# Editing a minibinder against a DUF1460 protein

The starting design was a 74-residue helical minibinder set against a DUF1460 domain-containing protein from Verrucomicrobiota.

Target sequence: MDVLRDRYIEMDRYRGGQCTGDYLSRLHYLEDWLYDNDRRGLVEDLTRDLGGRSVPHSAREMSAGWRHYRYLAANRSLLGPLARMEANVSSRPLHEIPKSKVAGIESKLRSGDIIGIISRDRSGLYSTAHVGLALRTGDGVLHFMHASSPSNYGRVTVDLQLSKYLYRYRSDSGILVARPLR

Starting design: SEDDFYFFFSFIYFIFIQSSKGYEDDEDESLEDAIKSMKKLFKSMSPEDLKLLLDVLKKSFPGSKEFIEELASS

Here is the predicted structure of the unmutated complex.
Amino acid sequence: MDVLRDRYIEMDRYRGGQCTGDYLSRLHYLEDWLYDNDRRGLVEDLTRDLGGRSVPHSAREMSAGWRHYRYLAANRSLLGPLARMEANVSSRPLHEIPKSKVAGIESKLRSGDIIGIISRDRSGLYSTAHVGLALRTGDGVLHFMHASSPSNYGRVTVDLQLSKYLYRYRSDSGILVARPLR
Amino acid sequence: SEDDFYFFFSFIYFIFIQSSKGYEDDEDESLEDAIKSMKKLFKSMSPEDLKLLLDVLKKSFPGSKEFIEELASS
């Protein structure tokens, strides 16, 4: 572990792969992380190829809920720049496979695929709300593996079949899919 | 390669650790702290789920098998 310390953990946590220590340069939003790493050739967004369609996009959770983020509450001068970063993220297309169609494409998913859970807000705008991995068990069922609720903080579990998991919450509208490029 | 190791680490950290913190700010300000968080994550998982995750990771990141095993060891 120490052999890796001097070089590189920051490359993929920060925009453009350069650690600056700057709070706003961190890739806080999944769709921003995916955009940055796709441009760097490290992941491939498969959502369109799997039949996903463009949805109205708004990544605003941090600026709207800034009081829940201790660092933002203590550094309110960041709210303007944060909103500009969010506007940039929101300006990019977001594609979604509606949850009603996920069962039909589970045969095309692979263990290790990144699954982003997309939610629709009251205004009809979409953003990523949660993330995990696809995992196919020996019986052939494609499960969602994720870090569950805050009551199970830090614990990763194999949850329901992905298509069934998506009906647990009404606000979950669908998914995006990305695949690590190896 | 070294880039494969760092992408794997960032991948797991982002997918499972950063996303699981909810509205709270990310408190891992150093590589050392992020590694500790990753080891704590693996230690907290059931042995069955950890085995499934490690099998997926080794298949997805074959160049990182030794690194993955190091992180999973307590």
């Amino acid at each position: 572990m120490d052999v890796l310390r001097d070089r590189y953990i920051e490359m993929d946590r920060y925009r453009g792969g350069q650690c600056t220590g700057d709070y706003l340069s961190r890739l806080h939003y999944l769709e921003d992380w995916l955009y940055d790493n796709d441009r760097r050739g490290l992941v491939e967004d498969l959502t369109r190829d799997l039949g996903g369609r463009s949805v109205p996009h708004s990544a605003r959770e941090m600026s709207a809920g800034w009081r829940h983020y201790r660092y933002l509450a203590a550094n309110r001068s960041l709210l303007g720049p944060l909103a500009r970063m969010e506007a940039n993220v929101s300006s990019r297309p977001l594609h979604e496979i509606p949850k009603s169609k996920v069962a039909g494409i589970e045969s095309k998913l692979r263990s290790g695929d990144i699954i982003g859970i997309i939610s629709r807000d009251r205004s009809g705008l979409y953003s990523t709300a949660h993330v995990g991995l696809a995992l196919r068990t020996g019986d052939g069922v494609l499960h969602f593996m994720h870090a569950s609720s805050p009551s199970n903080y830090g614990r990763v579990t194999v949850d329901l079949q992905l298509s069934k998991y998506l009906y647990r919450y009404r606000s979950d509208s669908g998914i995006l899919v990305a695949r690590p490029l190896r | 390669s070294e880039d494969d190791f760092y992408f794997f680490f960032s991948f797991i950290y982002f997918i499972f650790i950063q996303s699981s913190k909810g509205y709270e700010d990310d408190e891992d300000e150093s590589l050392e702290d992020a590694i500790k968080s990753m080891k704590k994550l693996f230690k907290s998982m059931s042995p069955e789920d950890l085995k499934l995750l490690l099998d997926v990771l080794k298949k997805s990141f074959p160049g990182s098998k030794e690194f993955i095993e190091e992180l999973a060891s307590s």

All structures and binding outcomes here were computational predictions, not assay results. Residues belong to the binder unless marked as the target's.

Helix 1 supplied the hydrophobic core of the interface. Phe7 and Phe14 both met target Trp33, Phe11 and Ile15 shared target Ile114, and Phe16 nestled among target Leu133, Met145, His146 and Val156. An acidic loop reached target Tyr71, while helices 2 and 3 added flanking contacts. Each round edited the best design so far, called the parent sequence.

## Round 1

With tyrosine in place of Phe16 and alanine in place of Ser46, the binder was predicted to underperform the parent sequence by a wide margin. Tyr16 kept none of phenylalanine's contacts, Ala46 lost a faint touch on target Arg155, and the binder shifted. The added hydroxyl plausibly fitted poorly in a snug, largely nonpolar site. Both edits were discarded.

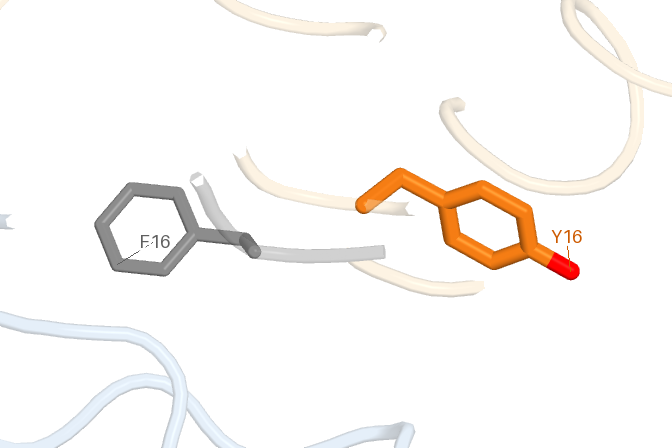
Tyrosine (orange) in place of Phe16 (gray), with the old binder overlaid on the new pose and no target residue (otherwise blue) near enough to draw. Only one of the repeated predictions is pictured each time, with dashes for its possible hydrogen bonds; the text follows the consensus of the predictions, so the two can differ.

## Round 2

Aspartate in place of Tyr6 and phenylalanine in place of Glu29 seemed binding-neutral in the prediction. Position 6 traded target Leu4, Arg7 and Tyr8 for target Ile9, while Phe29 in the loop found target Glu10 and Met11. Gains and losses may have cancelled, and the parent sequence stayed.

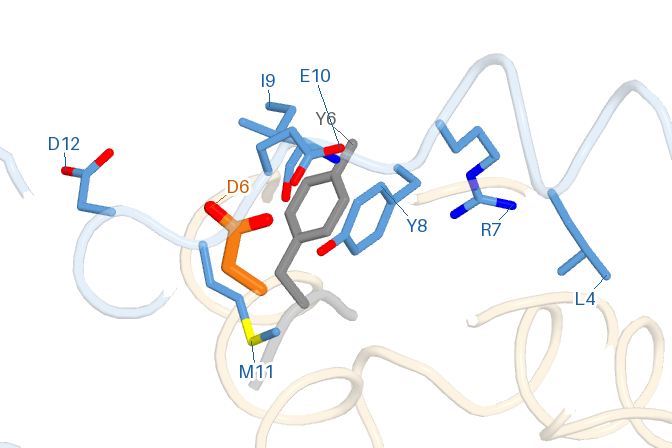
Aspartate in place of Tyr6, near target Leu4, Arg7, Tyr8 and Ile9.

## Round 3

Glutamate in place of Asp4 and arginine in place of Tyr6 left predicted binding about as it was. Helix 1 lost the salt bridge from position 4 to target Arg182 but gained one from Arg6 to target Asp12, albeit near the like-charged target Arg40. This apparently even exchange was not kept.

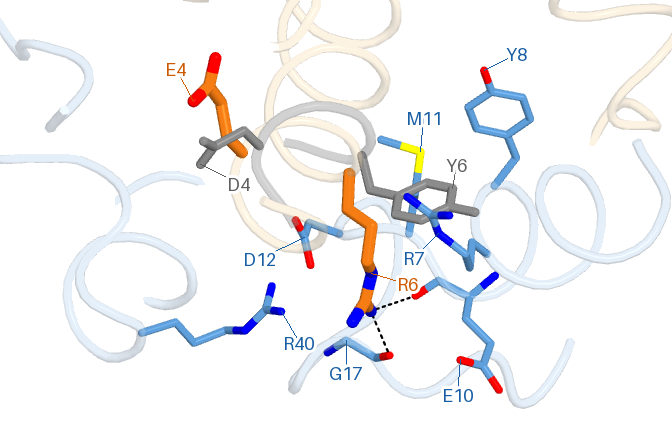
Arginine in place of Tyr6 and glutamate in place of Asp4, with target Tyr8, Asp12 and Arg40.

## Round 4

The variant with arginine in place of Ser44 and leucine in place of Ser60 was expected to bind more strongly than the parent sequence. Both serines had only grazed the target. From helix 2, Arg44 hydrogen-bonded to the backbone of target Tyr153 and lay against target Arg155; from helix 3, Leu60 met target Pro180. Longer side chains probably bridged gaps that serine could not, though neither edit was tested alone. Both were carried forward.

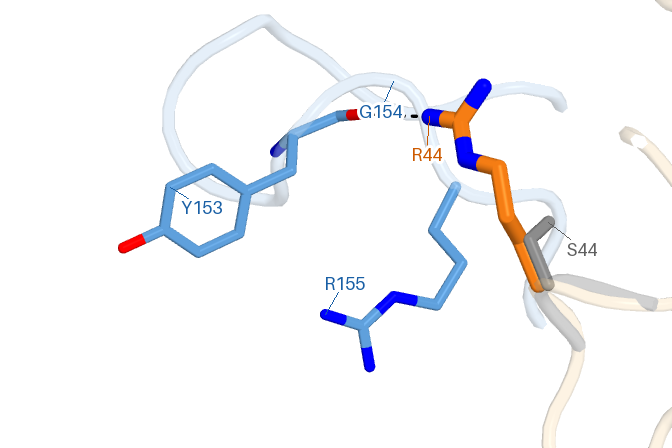
Arginine in place of Ser44, beside target Tyr153, Gly154 and Arg155.

## Round 5

With glutamate in place of Phe14 and phenylalanine in place of Leu52, computed affinity decreased. Glu14 still touched target Trp33 but lost target Leu30, whereas Phe52 on helix 3 spread beyond target Leu135 to target Thr137 and Val158. Putting a charge against a hydrophobic patch likely outweighed that gain. Neither edit was retained.

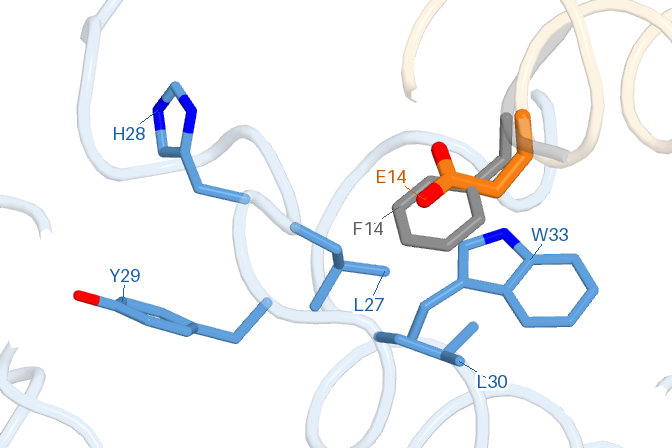
Glutamate in place of Phe14, near target Leu30 and Trp33.

## Round 6

With tyrosine in place of Phe7 and alanine in place of Glu32, the modelled binder appeared to underperform the parent sequence. Tyr7 hydrogen-bonded to the backbone of target Leu42 but gave up target Trp33, Val43 and Pro180. Ala32 forfeited helix 2's salt bridge to target Arg5. Either loss could have mattered, and the pair was dropped.

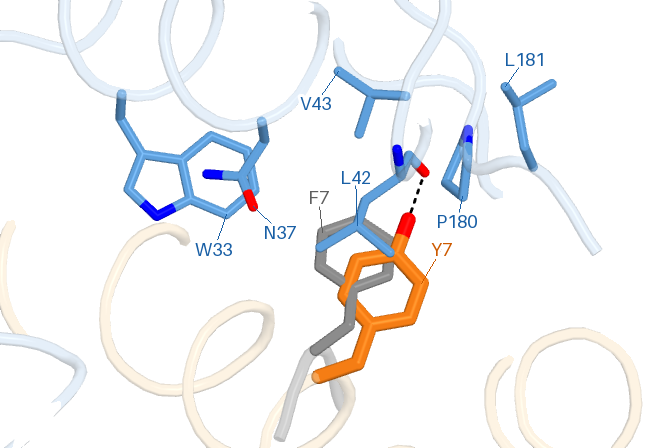
Tyrosine in place of Phe7, with target Trp33, Leu42, Val43 and Pro180.

## Round 7

Tryptophan in place of Asp26 and phenylalanine in place of Leu52 seemed to make little difference to predicted binding. In the loop, Trp26 kept target Tyr71 and added target Asp22, Tyr23 and Arg26. Phe52 again reached target Thr137, but Arg44 lost its hydrogen bond. The extra bulk was not adopted. Its tolerance here hinted that Glu14 had been the greater liability in round 5.

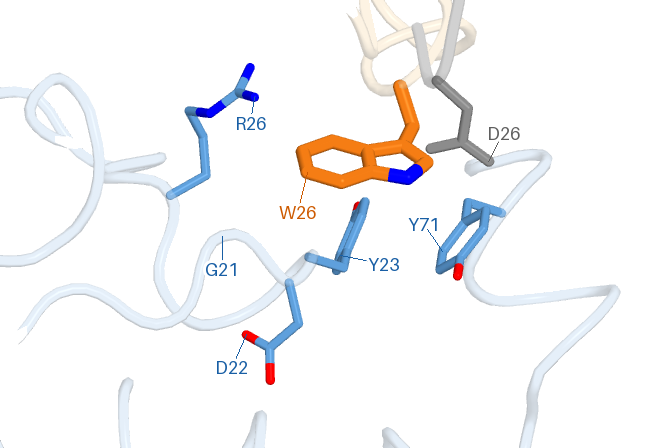
Tryptophan in place of Asp26, among target Asp22, Tyr23, Arg26 and Tyr71.

## Round 8

Alanine in place of Ser20 and glutamine in place of Ala34 strengthened predicted binding. Local contacts did not explain this: position 20 still only brushed target Ala147, and position 34 loosened its hold on target Tyr8. Elsewhere, Tyr13, Phe14 and Gln18 gained contacts with target Arg13. Alanine favors helices, so an indirect effect through helix 1 was possible. Both edits entered the parent sequence.

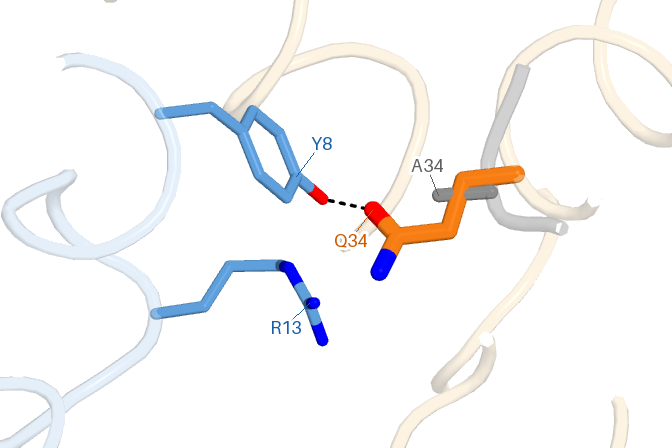
Glutamine in place of Ala34, near target Tyr8 and Arg13.

## Round 9

The variant with glutamine in place of Ser19 and threonine in place of Ser30 was expected to bind more weakly than the parent sequence. Gln19 settled against target Val131, while loop position 30 remained disengaged. However, Phe14 and Gln18 lost their contacts with target Arg13, suggesting that helix 1 had been nudged. The edits were set aside.

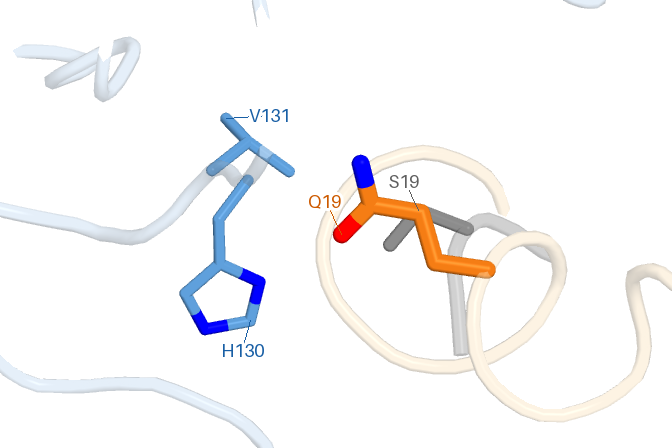
Glutamine in place of Ser19, beside target His130 and Val131.

## Round 10

With isoleucine in place of Glu29 and tyrosine in place of Leu31, predicted affinity fell. Ile29 only skimmed target Glu10, and Tyr31 on helix 2 exchanged target Met1 for target Arg5, Asp6 and Ile9. The cost may have lain elsewhere: Phe14 left target Arg13, Gln18 no longer rested on target Arg26, and Tyr23 lost a backbone hydrogen bond with target Arg70. The parent sequence stood.

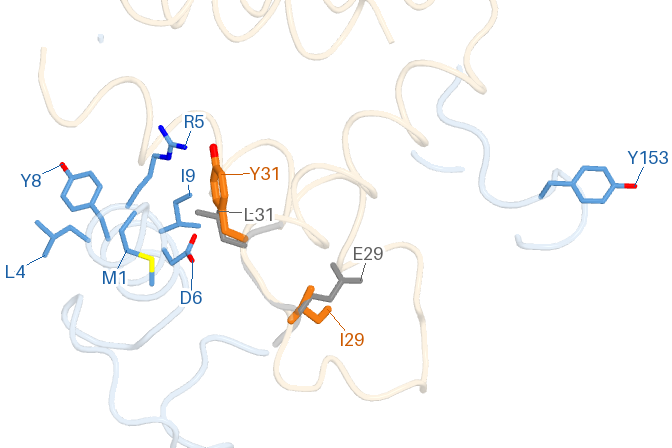
Tyrosine in place of Leu31 and isoleucine in place of Glu29, with target Met1, Arg5, Asp6 and Ile9.

## Round 11

With leucine in place of Glu29 and phenylalanine in place of Leu31, the modelled binder appeared weaker than the parent sequence. Leu29 found no lasting partner, and Phe31 moved to target Leu4. Helix 1 again shed contacts with target Arg13 and Arg26, a recurring loss that suggested they mattered. Neither edit was kept.

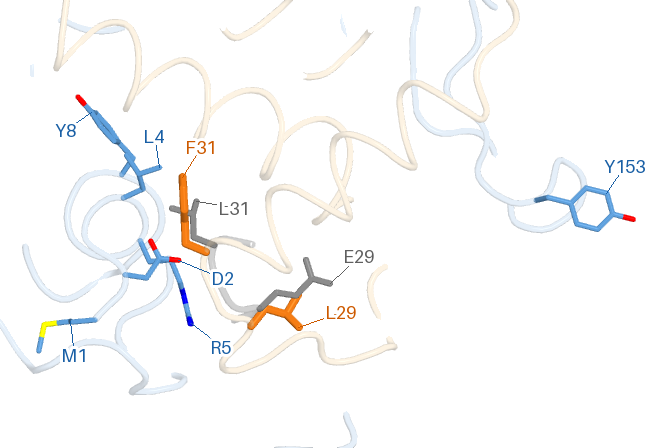
Phenylalanine in place of Leu31 and leucine in place of Glu29, with target Met1, Leu4 and Arg5.

## Round 12

Isoleucine in place of Glu27 and histidine in place of Val56 seemed to hurt predicted binding severely. Loop position 27 surrendered its hydrogen bond to target Tyr71 and leaned on target Arg26 instead. His56 kept target Ser111 and added target Leu135. The lost bond or a polar ring against leucine might have been costly, but the contacts did not explain so large a drop. Both edits were rejected.

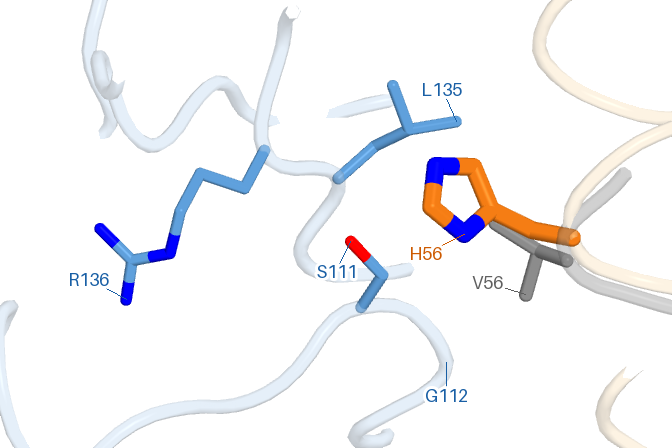
Histidine in place of Val56, near target Ser111 and Leu135.

## Round 13

Arginine in place of Tyr6 and aspartate in place of Lys59 strengthened modelled binding. Tyr6 had by now become marginal, whereas Arg6 lay along target Tyr8, Ile9 and Met11 and formed a salt bridge with target Asp12, despite nearby target Arg40. Asp59 made no lasting contact, though removing lysine may have eased repulsion from target Arg182. Arg6 had brought no net gain in round 3, with a different companion edit and parent sequence, so it could not take sole credit. Both edits were carried forward.

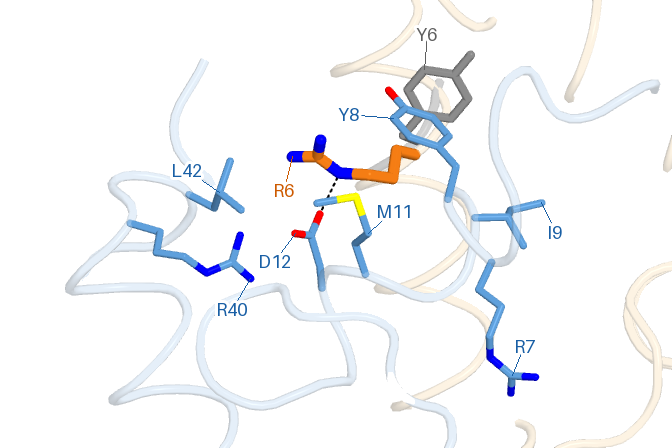
Arginine in place of Tyr6, with target Tyr8, Ile9, Met11, Asp12 and Arg40.

## Round 14

The variant with leucine in place of Phe7 and valine in place of Arg44 was expected to show weaker binding than the parent sequence. Leu7 held target Leu42 but lost target Asp12, Trp33 and Val43. Val44 abandoned target Tyr153, though its backbone hydrogen-bonded to target Arg155. Both smaller side chains probably lacked reach, and neither was adopted.

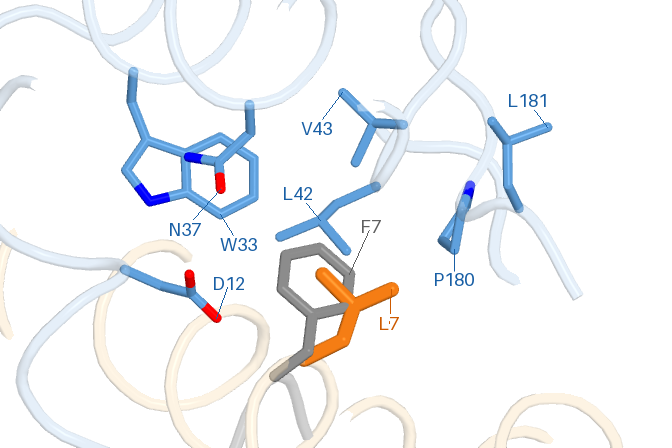
Leucine in place of Phe7, with target Asp12, Trp33, Leu42 and Val43.

## Round 15

With proline in place of Glu2 and glutamate in place of Asp49, computed affinity held roughly steady. Glu49 on helix 3 reproduced aspartate's contacts with target Thr157 and Val158. Pro2 let go of target Tyr8, as did Asp3, suggesting that the tip of helix 1 contributed little. The parent sequence was unchanged.

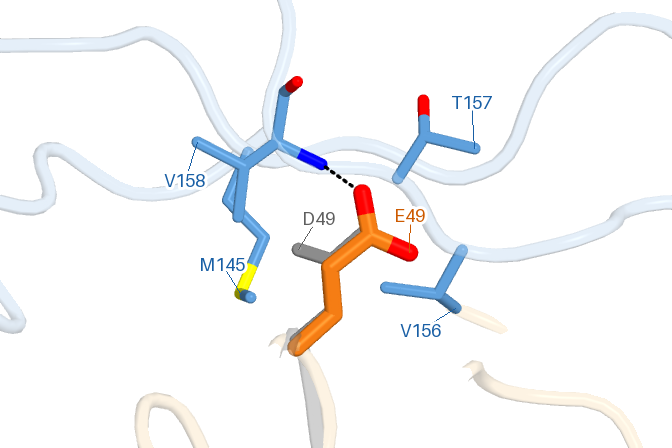
Glutamate in place of Asp49, beside target Thr157 and Val158.

## Round 16

With leucine in place of Phe16 and glutamine in place of Arg44, the binder was predicted to underperform the parent sequence. Leu16 retained only target Val156, and Gln44 lost the hydrogen bond to target Tyr153. Hydrophobicity alone seemed insufficient to fill phenylalanine's site, though the two effects could not be separated. Both edits were discarded.

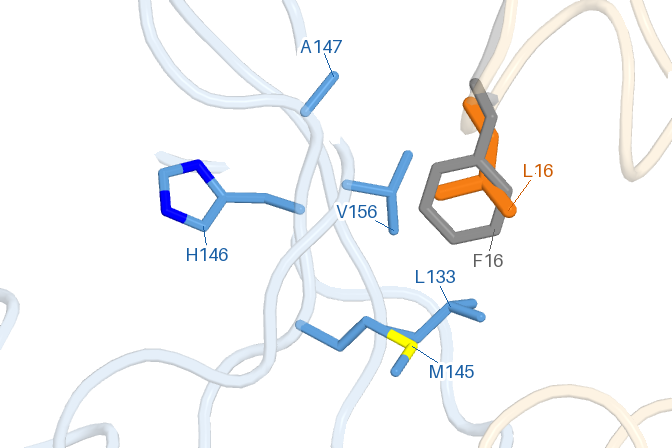
Leucine in place of Phe16, with target Leu133, Met145, His146 and Val156.

## The resulting design

The best design emerged from round 13 and carried Arg6, Ala20, Gln34, Arg44, Asp59 and Leu60. It was predicted to bind far better than the starting design, with a confidently modelled interface.

Final sequence: SEDDFRFFFSFIYFIFIQSAKGYEDDEDESLEDQIKSMKKLFKRMSPEDLKLLLDVLKDLFPGSKEFIEELASS

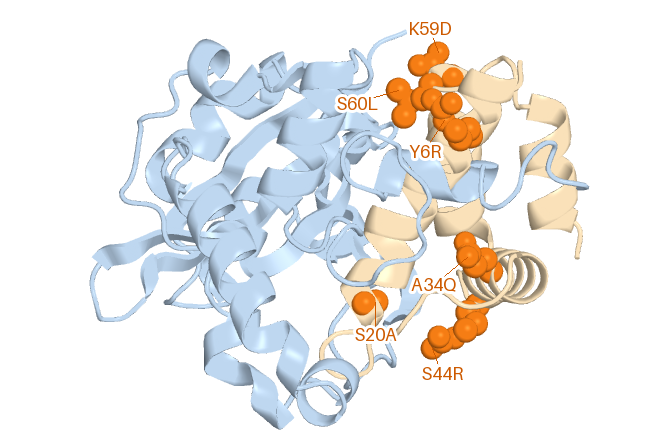
The final complex, with the target pale blue, the binder pale orange and side chains changed from the start as orange spheres.

## What this target wanted

The predictions favored a hydrophobic face on helix 1: phenylalanines at 7 and 14 against target Trp33, the unedited Phe11 and Ile15 against target Ile114, and phenylalanine at 16 beside target Met145. Around that core, they favored polar partners, with Gln18 engaging target Arg13 and Arg26, and an acidic loop facing those arginines and target Arg70 while Glu27 held target Tyr71.

At the edges, preferred designs had arginine at 44 reaching target Tyr153, leucine at 60 near target Pro180, and arginine at 6 pairing with target Asp12. Each arrived with another edit, so individual contributions remained uncertain.

The predictions disfavored variants that added a hydroxyl or charge to the core rings or shrank them to leucine, put histidine at 56 with isoleucine at 27, or paired a hydrophobic residue at 29 with an aromatic at 31. New contacts at an edited position did not pay when helix 1 lost its hold on the target's arginines.